The target was a type II toxin-antitoxin system PemK/MazF family toxin from Betaproteobacteria.

Target sequence: MYEAGSIVLIPFPFSDLSSSKRRPVLMLTTADARNDFIAMPLTSKPQPSPSLALTAGPLPEGGHLPLASWIKTDTAFSLSTTQVIKTLGRISEENRIYCVQQFCRYLRQGR

Starting binder sequence: MELLREQLRAAKEYLEALKAGKVPPRNYRFELFDGGRPSRERAVRLLERVIEVAEDLLKEEEERQ

Backbone model:
């Protein structure tokens, strides 16, 4: 049940010795035939542009975001669905489109 | 959606530059968190997937109209 626009938790090791930390990421895509999806990381620390701010609380397409967060829209990576611990909720399609747009815009700005 | 079309054109131009070797790995505009070193092949594959998403979004919008 991993739909594009979902915010999911993954087990991400920290260099700060808090190995139990779980990090939220945005699923920019659904999983492909190899169970891989493209993700953007979320952080609870305010981010400069490019980013998308999300408020804590109910998410537009279901679920709940426990902390106000920022999606880093200049950062994308590939993950496997086997790494997903749980789904927190899902952002709006409008916000997912914005994230795609910001990433594509940043590719152009390779100065 | 017109903004997305322009940004999709820009992404496709970037993809072609990436395939042609015109973008050195240190200048890739995205992070690769899979534990491996940045590679042109991985970067191409990731960008192709993002472009596919953008194309699907435009196609869905056209079908609503």
């Amino acid at each position: 049940m991993y739909e594009a626009g979902s915010i999911v938790l993954i087990p991400f090791p920290f260099s700060d010795l808090s190995s139990s930390k779980r990090r939220p990421v945005l699923m920019l895509t659904t999983a492909d035939a190899r169970n891989d999806f493209i993700a953007m990381p979320l952080t609870s620390k305010p981010q400069p542009s490019p980013s998308l701010a999300l408020t804590a609380g109910p998410l537009p397409e279901g679920g709940h975001l426990p902390l106000a967060s920022w999606i880093k829209t200049d950062t994308a990576f590939s993950l496997s669905t086997t790494q997903v611990i749980k789904t927190l909720g899902r952002i709006s399609e409008e916000n997912r489109i914005y994230c795609v747009q910001q990433f594509c815009r940043y590719l152009r700005q390779g100065r | 959606m017109e903004l997305l079309r322009e940004q999709l054109r820009a992404a496709k131009e970037y993809l072609e530059a990436l395939k042609a070797g015109k973008v050195p790995p240190r200048n890739y505009r995205f992070e690769l968190f899979d534990g491996g070193r940045p590679s042109r092949e991985r970067a191409v594959r990731l960008l192709e997937r993002v472009i596919e998403v953008a194309e699907d979004l435009l196609k869905e919008e056209e079908e609503r109209q």

All structures and outcomes described here are computed predictions, and none rests on a measurement of binding.

## Trial 1: A11L+E31V+R49Y

With A11L+E31V+R49Y, predicted binding was much weaker, and the starting design remained the incumbent. The binder's Arg49, in helix 2, had formed a salt bridge with target Asp32 and hydrogen bonds to target Thr29 and the Thr30 backbone. Binder Ala11 had rested against target Cys104, and binder Glu31 against target Thr75. The variant gave no reliable pose. Tyrosine lacks arginine's charge, a plausible cost, but the other changes may also have contributed.

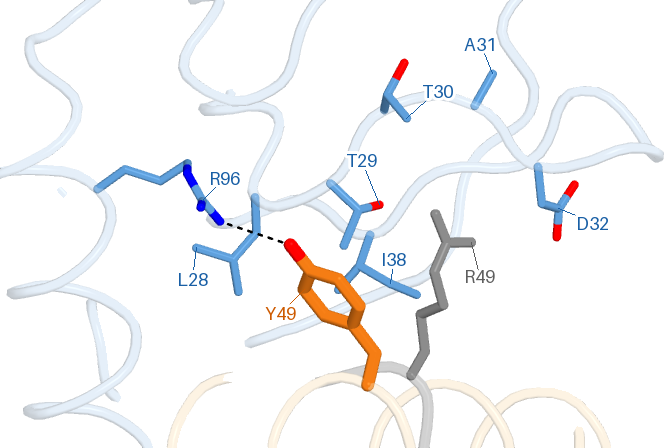
R49Y near target Thr29, Thr30, Asp32 and Ile38, with the old side chain gray, the new one orange and target residues blue. Here and below, any dashes link polar atoms that lie close in one sampled model; the text goes by what most predictions agree on, which may be fewer bonds.

## Trial 2: F30I+F33P+L46V

F30I+F33P+L46V was expected to be a stronger binder and became the incumbent. In the binder's loop, Ile30 kept the contact with target Phe103 but gave up Leu107, while Pro33 met target Phe14, Phe77 and Leu79 instead of Phe12 and Phe77. Binder Val46 lay against target Ile38 and Ala76, and binder Arg49 gained a hydrogen bond to the target's Asp36 backbone. Smaller hydrophobic residues may have let the surfaces settle together, though no single change could be credited.

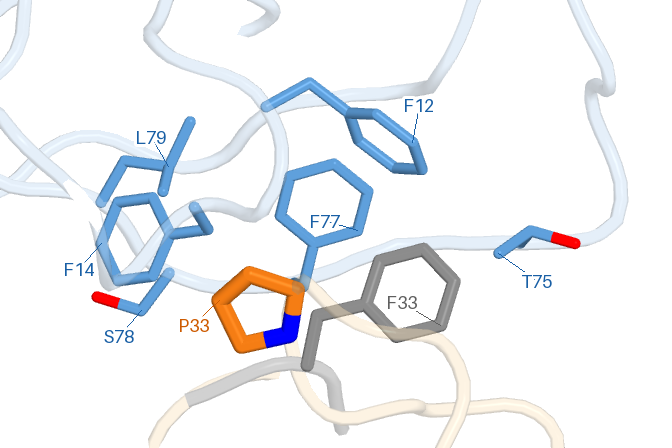
F33P among target Phe12, Phe14, Phe77 and Leu79.

## Trial 3: E13D+L32I+V50A

Predicted binding was far weaker for E13D+L32I+V50A, so the incumbent stayed. Binder Val50 had packed against target Phe103, binder Glu13 had paired with target Arg108, and binder Leu32 had only grazed target Phe77. Alanine might have left a hydrophobic gap, and the shorter aspartate might have missed its partner. Without a dependable model of the complex, neither idea could be checked.

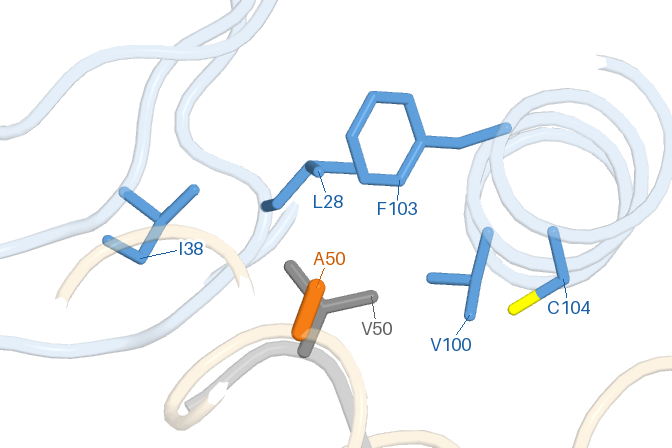
V50A near target Leu28, Ile38, Val100 and Phe103.

## Trial 4: Q7A

Q7A alone gave stronger predicted binding and was carried forward. Binder Ala7, in helix 1, touched the same target residues as the glutamine had: Gln101, Cys104 and Arg105. Nearby, binder Leu3 gained a contact with target Gln101, and binder Leu4 one with target Val100. Alanine is compact and favors helices, so it may have helped helix 1 sit snugly against the target's helix.

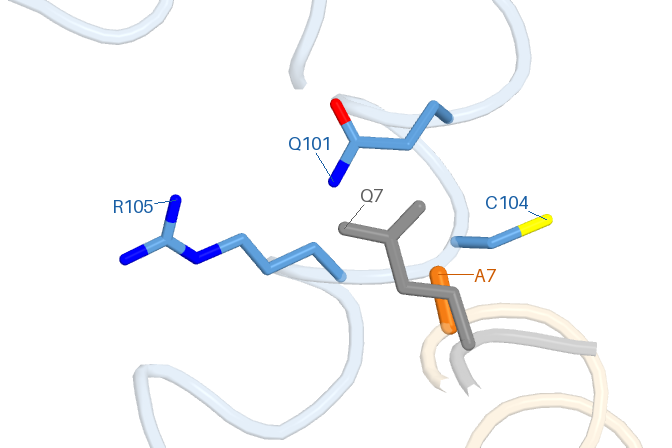
Q7A facing target Gln101, Cys104 and Arg105.

## Trial 5: A11E+Y14Q+R49N

The variant A11E+Y14Q+R49N was expected to be a much weaker binder and was dropped. No trustworthy pose emerged. The changes put a charge where binder Ala11 had met target Cys104, and removed the ring that binder Tyr14 had laid against target Leu107 and Arg108. At binder position 49, asparagine could still form hydrogen bonds but lacked the reach and charge that had suited target Asp32. Any of these could have mattered.

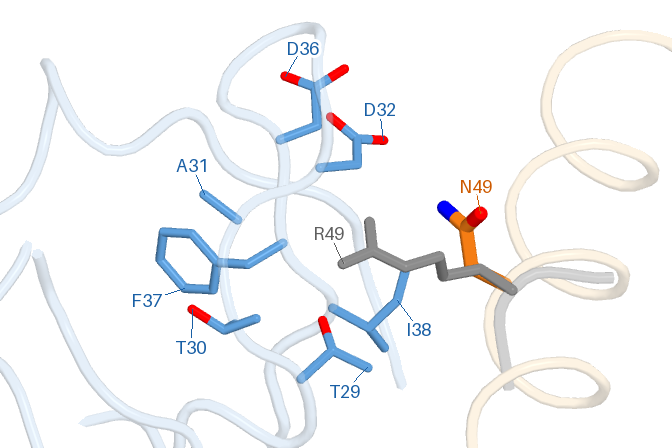
R49N beside target Thr29, Thr30, Asp32 and Asp36.

## Trial 6: P33W+V46L+R49F+A54F

For P33W+V46L+R49F+A54F, predicted binding was far weaker, leaving the incumbent in place. Binder Pro33 had touched target Phe14, Phe77 and Leu79, binder Val46 had met target Ile38, and binder Ala54 had just reached target Val100. All three grew, while phenylalanine removed the polar contacts of binder Arg49. Crowding and the lost salt bridge were both possible causes, but the complex could not be modelled with confidence.

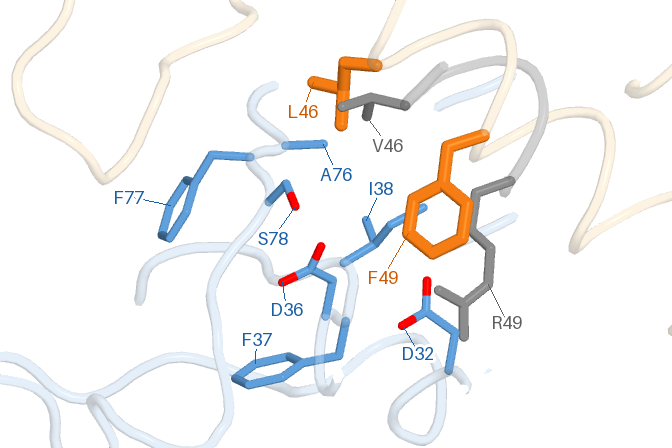
R49F and V46L near target Asp32, Asp36, Ile38 and Ala76.

## Trial 7: L3E+A10I+N27K+V46I

L3E+A10I+N27K+V46I yielded stronger predicted binding and replaced the incumbent. Binder Ile10 packed against target Arg108, which alanine had scarcely reached. Binder Ile46 retained target Ile38 and added Ser78. Binder Glu3 kept the contact with target Gln101, and binder position 27 had no consistent partner before or after. The two isoleucines may have filled spare room, although their effects were not separated from the others.

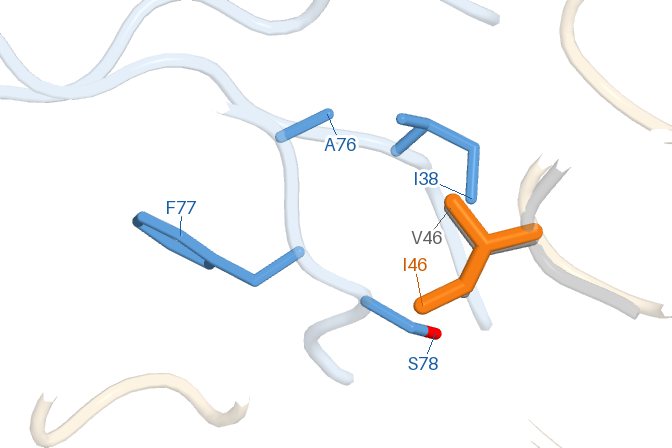
V46I beside target Ile38, Ala76, Phe77 and Ser78.

## Trial 8: Y28V+E31L+L32T

The next incumbent was Y28V+E31L+L32T, which was expected to be a stronger binder. Binder Tyr28 had made no lasting contact, whereas Val28 nestled against target Asp74, Phe103, Tyr106 and Leu107. Binder Leu31 preserved the contact with target Thr75 and a backbone hydrogen bond to Ala76, and added target Phe14. Binder Thr32 stayed peripheral. Elsewhere, binder Pro25 gained a backbone hydrogen bond to target Gln109. A compact valine may have fitted a hydrophobic patch that the tyrosine could not use.

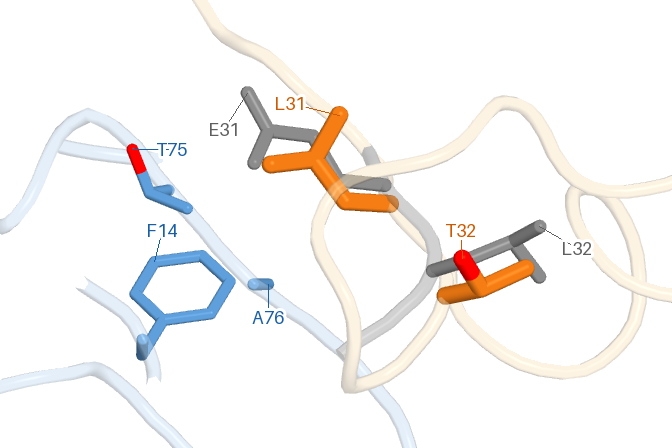
E31L and L32T near target Phe14, Thr75 and Ala76.

## Trial 9: Y14F+K27M+P33V

Predicted binding became much weaker with Y14F+K27M+P33V, and the changes were discarded. The binder's Phe14 still met target Leu107. Binder Met27 touched target Leu107 and Gly110 but lacked the backbone hydrogen bond that Lys27 made to target Tyr106 in the incumbent. Binder Val33 lost target Leu79 and only brushed Phe77 and Ser78. Since methionine offers the same backbone groups as lysine, the missing bond suggested that the loop had shifted.

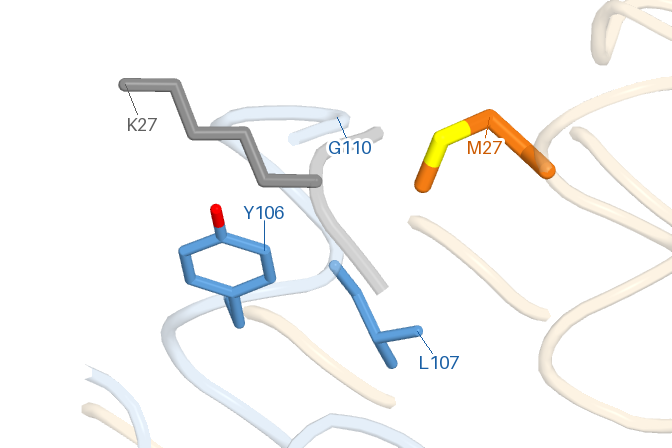
K27M near target Tyr106, Leu107 and Gly110, with the old binder overlaid on the new pose.

## Trial 10: V53A

V53A made predicted binding stronger and was kept. Binder Val53, in helix 2, had pressed against target Thr29, while alanine only skimmed Thr29 and Arg96. Its neighbors gained contacts, binder Val50 with target Phe103 and binder Leu57 with target Arg96, although binder Leu31 lost target Phe14. As at position 7, trimming a side chain may have allowed the surrounding helix to seat better.

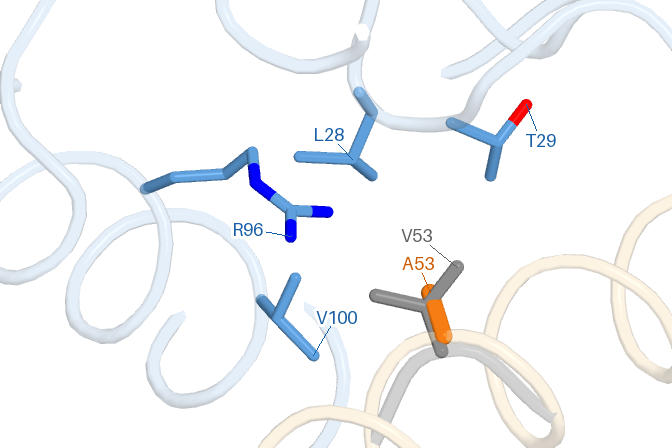
V53A facing target Leu28, Thr29, Arg96 and Val100.

## Trial 11: R42D

After R42D, predicted binding was essentially unchanged, and the incumbent was retained. Binder Arg42, in helix 2, had made only glancing contact with target Ser78, and aspartate found no regular partner. This position probably lay too far toward the rim for a charge reversal to matter.

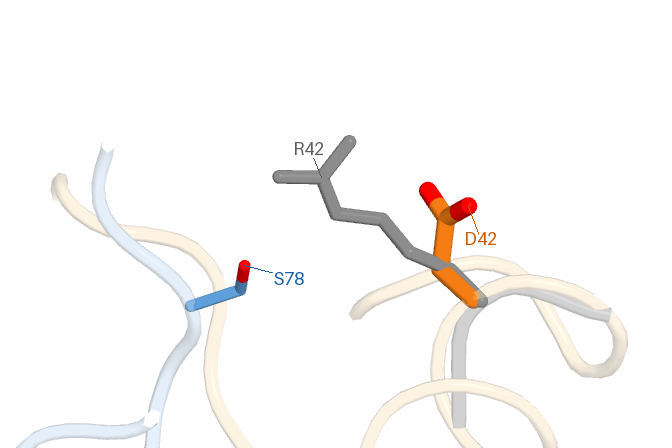
R42D near target Ser78.

## Trial 12: K27D+I30M+L57F

K27D+I30M+L57F was expected to be a weaker binder and was not adopted. Binder Lys27 had lain along target Tyr106, Gln109 and Gly110, with its backbone bonded to that of Tyr106. Aspartate kept none of this. Binder Met30 still reached target Phe103, while binder Phe57 held target Glu93 and Ile97 but lost Arg96. The detachment at position 27 offered the clearest explanation, though it was not tested alone.

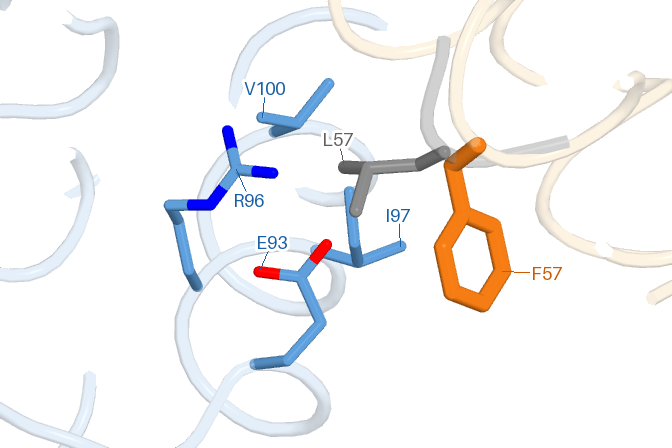
L57F beside target Glu93, Arg96, Ile97 and Val100.

## Trial 13: Y14I

The single change Y14I left predicted binding far weaker, and the incumbent stood. Binder Ile14 still touched target Leu107 and even added Arg108. However, binder Ile10 and Arg26 both lost target Leu107, and binder Pro25 lost target Gln109. Tyrosine may have supported the arrangement of helix 1 and the loop around this patch. Hydrophobicity alone seemed insufficient, and even phenylalanine had appeared in a variant with much weaker predicted binding.

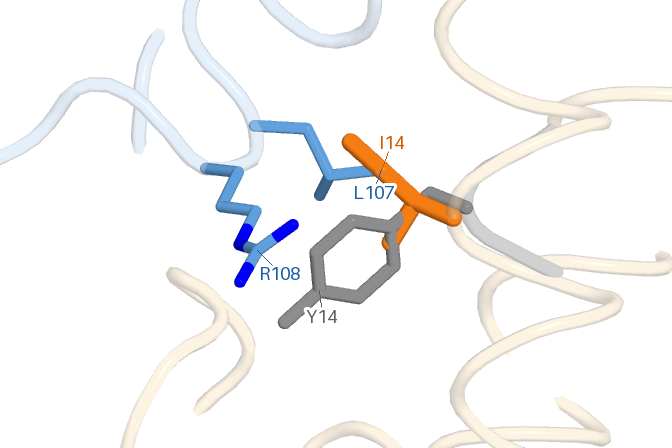
Y14I next to target Leu107 and Arg108.

## Trial 14: I10W+I46Y+R49K

With I10W+I46Y+R49K, the design was expected to be a far weaker binder and was set aside. Binder Trp10 kept target Leu107 and Arg108, while binder Tyr46 kept target Ile38 and Ser78 but lost Phe77. Binder Lys49 preserved the salt bridge to target Asp32, yet lost the hydrogen bonds to target Thr29 and the backbones of Thr30 and Asp36. Arginine's branched tip can donate hydrogen bonds in several directions, so charge alone may not have sufficed. The two added aromatic residues could also have been responsible.

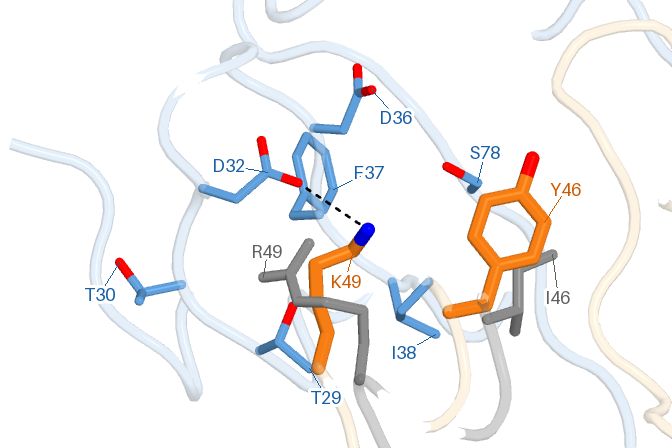
R49K and I46Y near target Thr29, Thr30, Asp32, Asp36, Ile38 and Ser78.

## Trial 15: P25V+V28Y+L31F

Much weaker predicted binding followed P25V+V28Y+L31F, so nothing was carried forward. Binder Val25 lost proline's contact with target Gln109. Binder Tyr28 gave up valine's packing against target Phe103, Tyr106 and Leu107, and merely grazed Asp74, Thr75 and Gly110. Binder Phe31 retained target Thr75 and the backbone bond to Ala76. Together with trial 8, this suggested that tyrosine was too bulky for the site valine occupied.

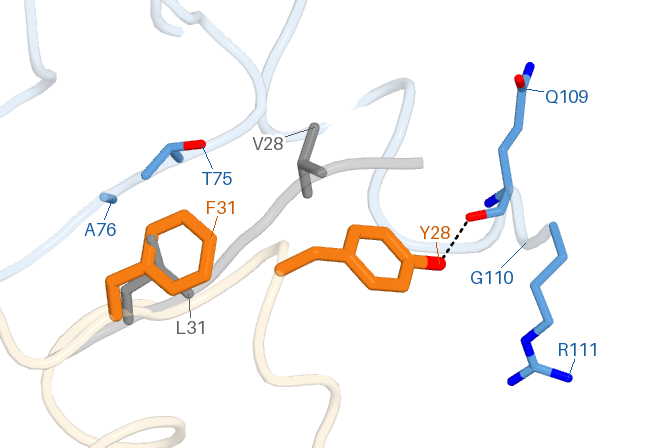
V28Y and L31F near target Thr75, Ala76, Gln109 and Gly110, with the old binder overlaid on the new pose.

## Trial 16: Y14Q+R26E+R29E+L47A

Y14Q+R26E+R29E+L47A was rejected, as its predicted binding was far weaker. Binder Glu26 lost arginine's contact with target Leu107, and binder Glu29 lost the backbone hydrogen bonds to target Asp74 and Ala76. Binder Ala47 hardly reached target Leu107, against which leucine had packed, though binder Gln14 still touched it. Thinner packing around that leucine, or repulsion between binder Glu29 and target Asp74, may have loosened the loop.

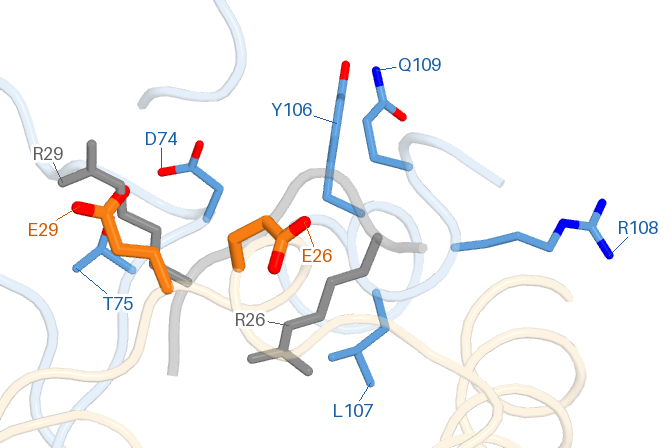
R29E and R26E near target Asp74, Thr75, Tyr106 and Leu107.

## Trial 17: L4I

L4I was expected to be a much weaker binder, and the incumbent remained. Binder Ile4 touched target Gln101 just as leucine had, but binder Met1 lost target Ile97, and binder Ala7 lost target Cys104 and Arg105. Isoleucine branches closer to the backbone and may have disturbed the seating of helix 1. The contacts did not fully explain so large an effect.

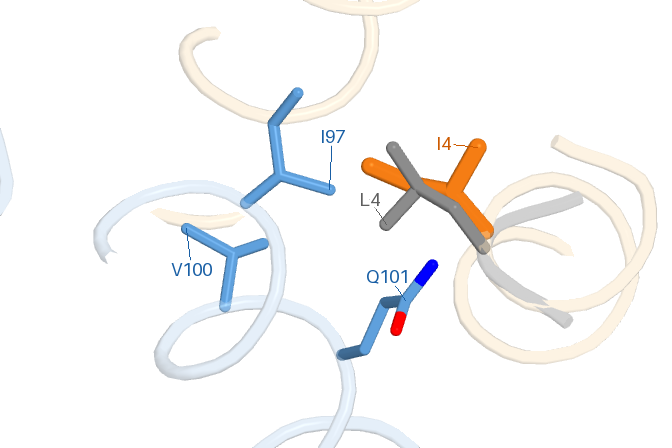
L4I beside target Ile97, Val100 and Gln101.

## The resulting design

The best design overall came from trial 10. It carried L3E+Q7A+A10I+N27K+Y28V+F30I+E31L+L32T+F33P+L46I+V53A, its interface was modelled with confidence, and its predicted binding was far stronger than that of the starting design.

Final binder sequence: MEELREALRIAKEYLEALKAGKVPPRKVRILTPDGGRPSRERAVRILERVIEAAEDLLKEEEERQ

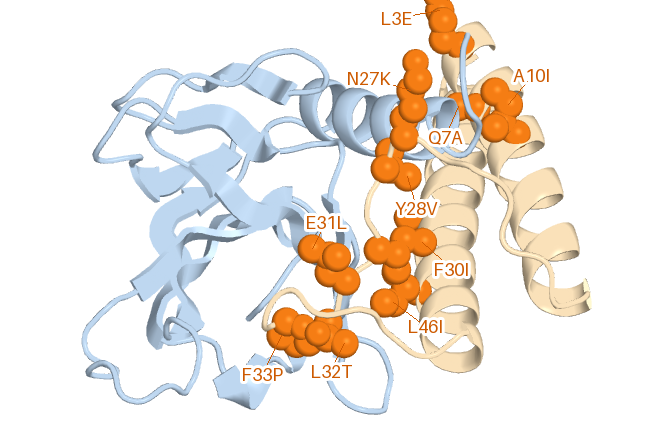
The whole final complex, with the target pale blue, the binder pale orange and side chains that differ from the start as orange spheres.

## What this target wanted from a binder

The predictions favored close hydrophobic packing around target Phe103 and Leu107, supplied by binder Ile10, Tyr14, Val28, Ile30, Leu47 and Val50. Binder Ile46 covered target Ile38, Phe77 and Ser78, and binder Leu57 met target Ile97. Where the binder's helices faced the target at positions 7 and 53, alanine was preferred, each shown by a single change.

The favored polar contacts came from binder Arg49, with its salt bridge to target Asp32 and surrounding hydrogen bonds, and from the binder's loop, whose backbone at positions 27, 29 and 31 bonded to that of target Tyr106, Asp74 and Ala76. Every variant lacking Arg49 had much weaker predicted binding, although all carried other changes too.

The predictions argued most directly against isoleucine in place of binder Leu4 or Tyr14. With less certainty, because the changes came in groups, they also disfavored bulky aromatics at binder positions 28 and 46, acidic residues at 26, 27 and 29, and replacement of Pro25 or Pro33. Binder position 42, at the rim, tolerated either charge.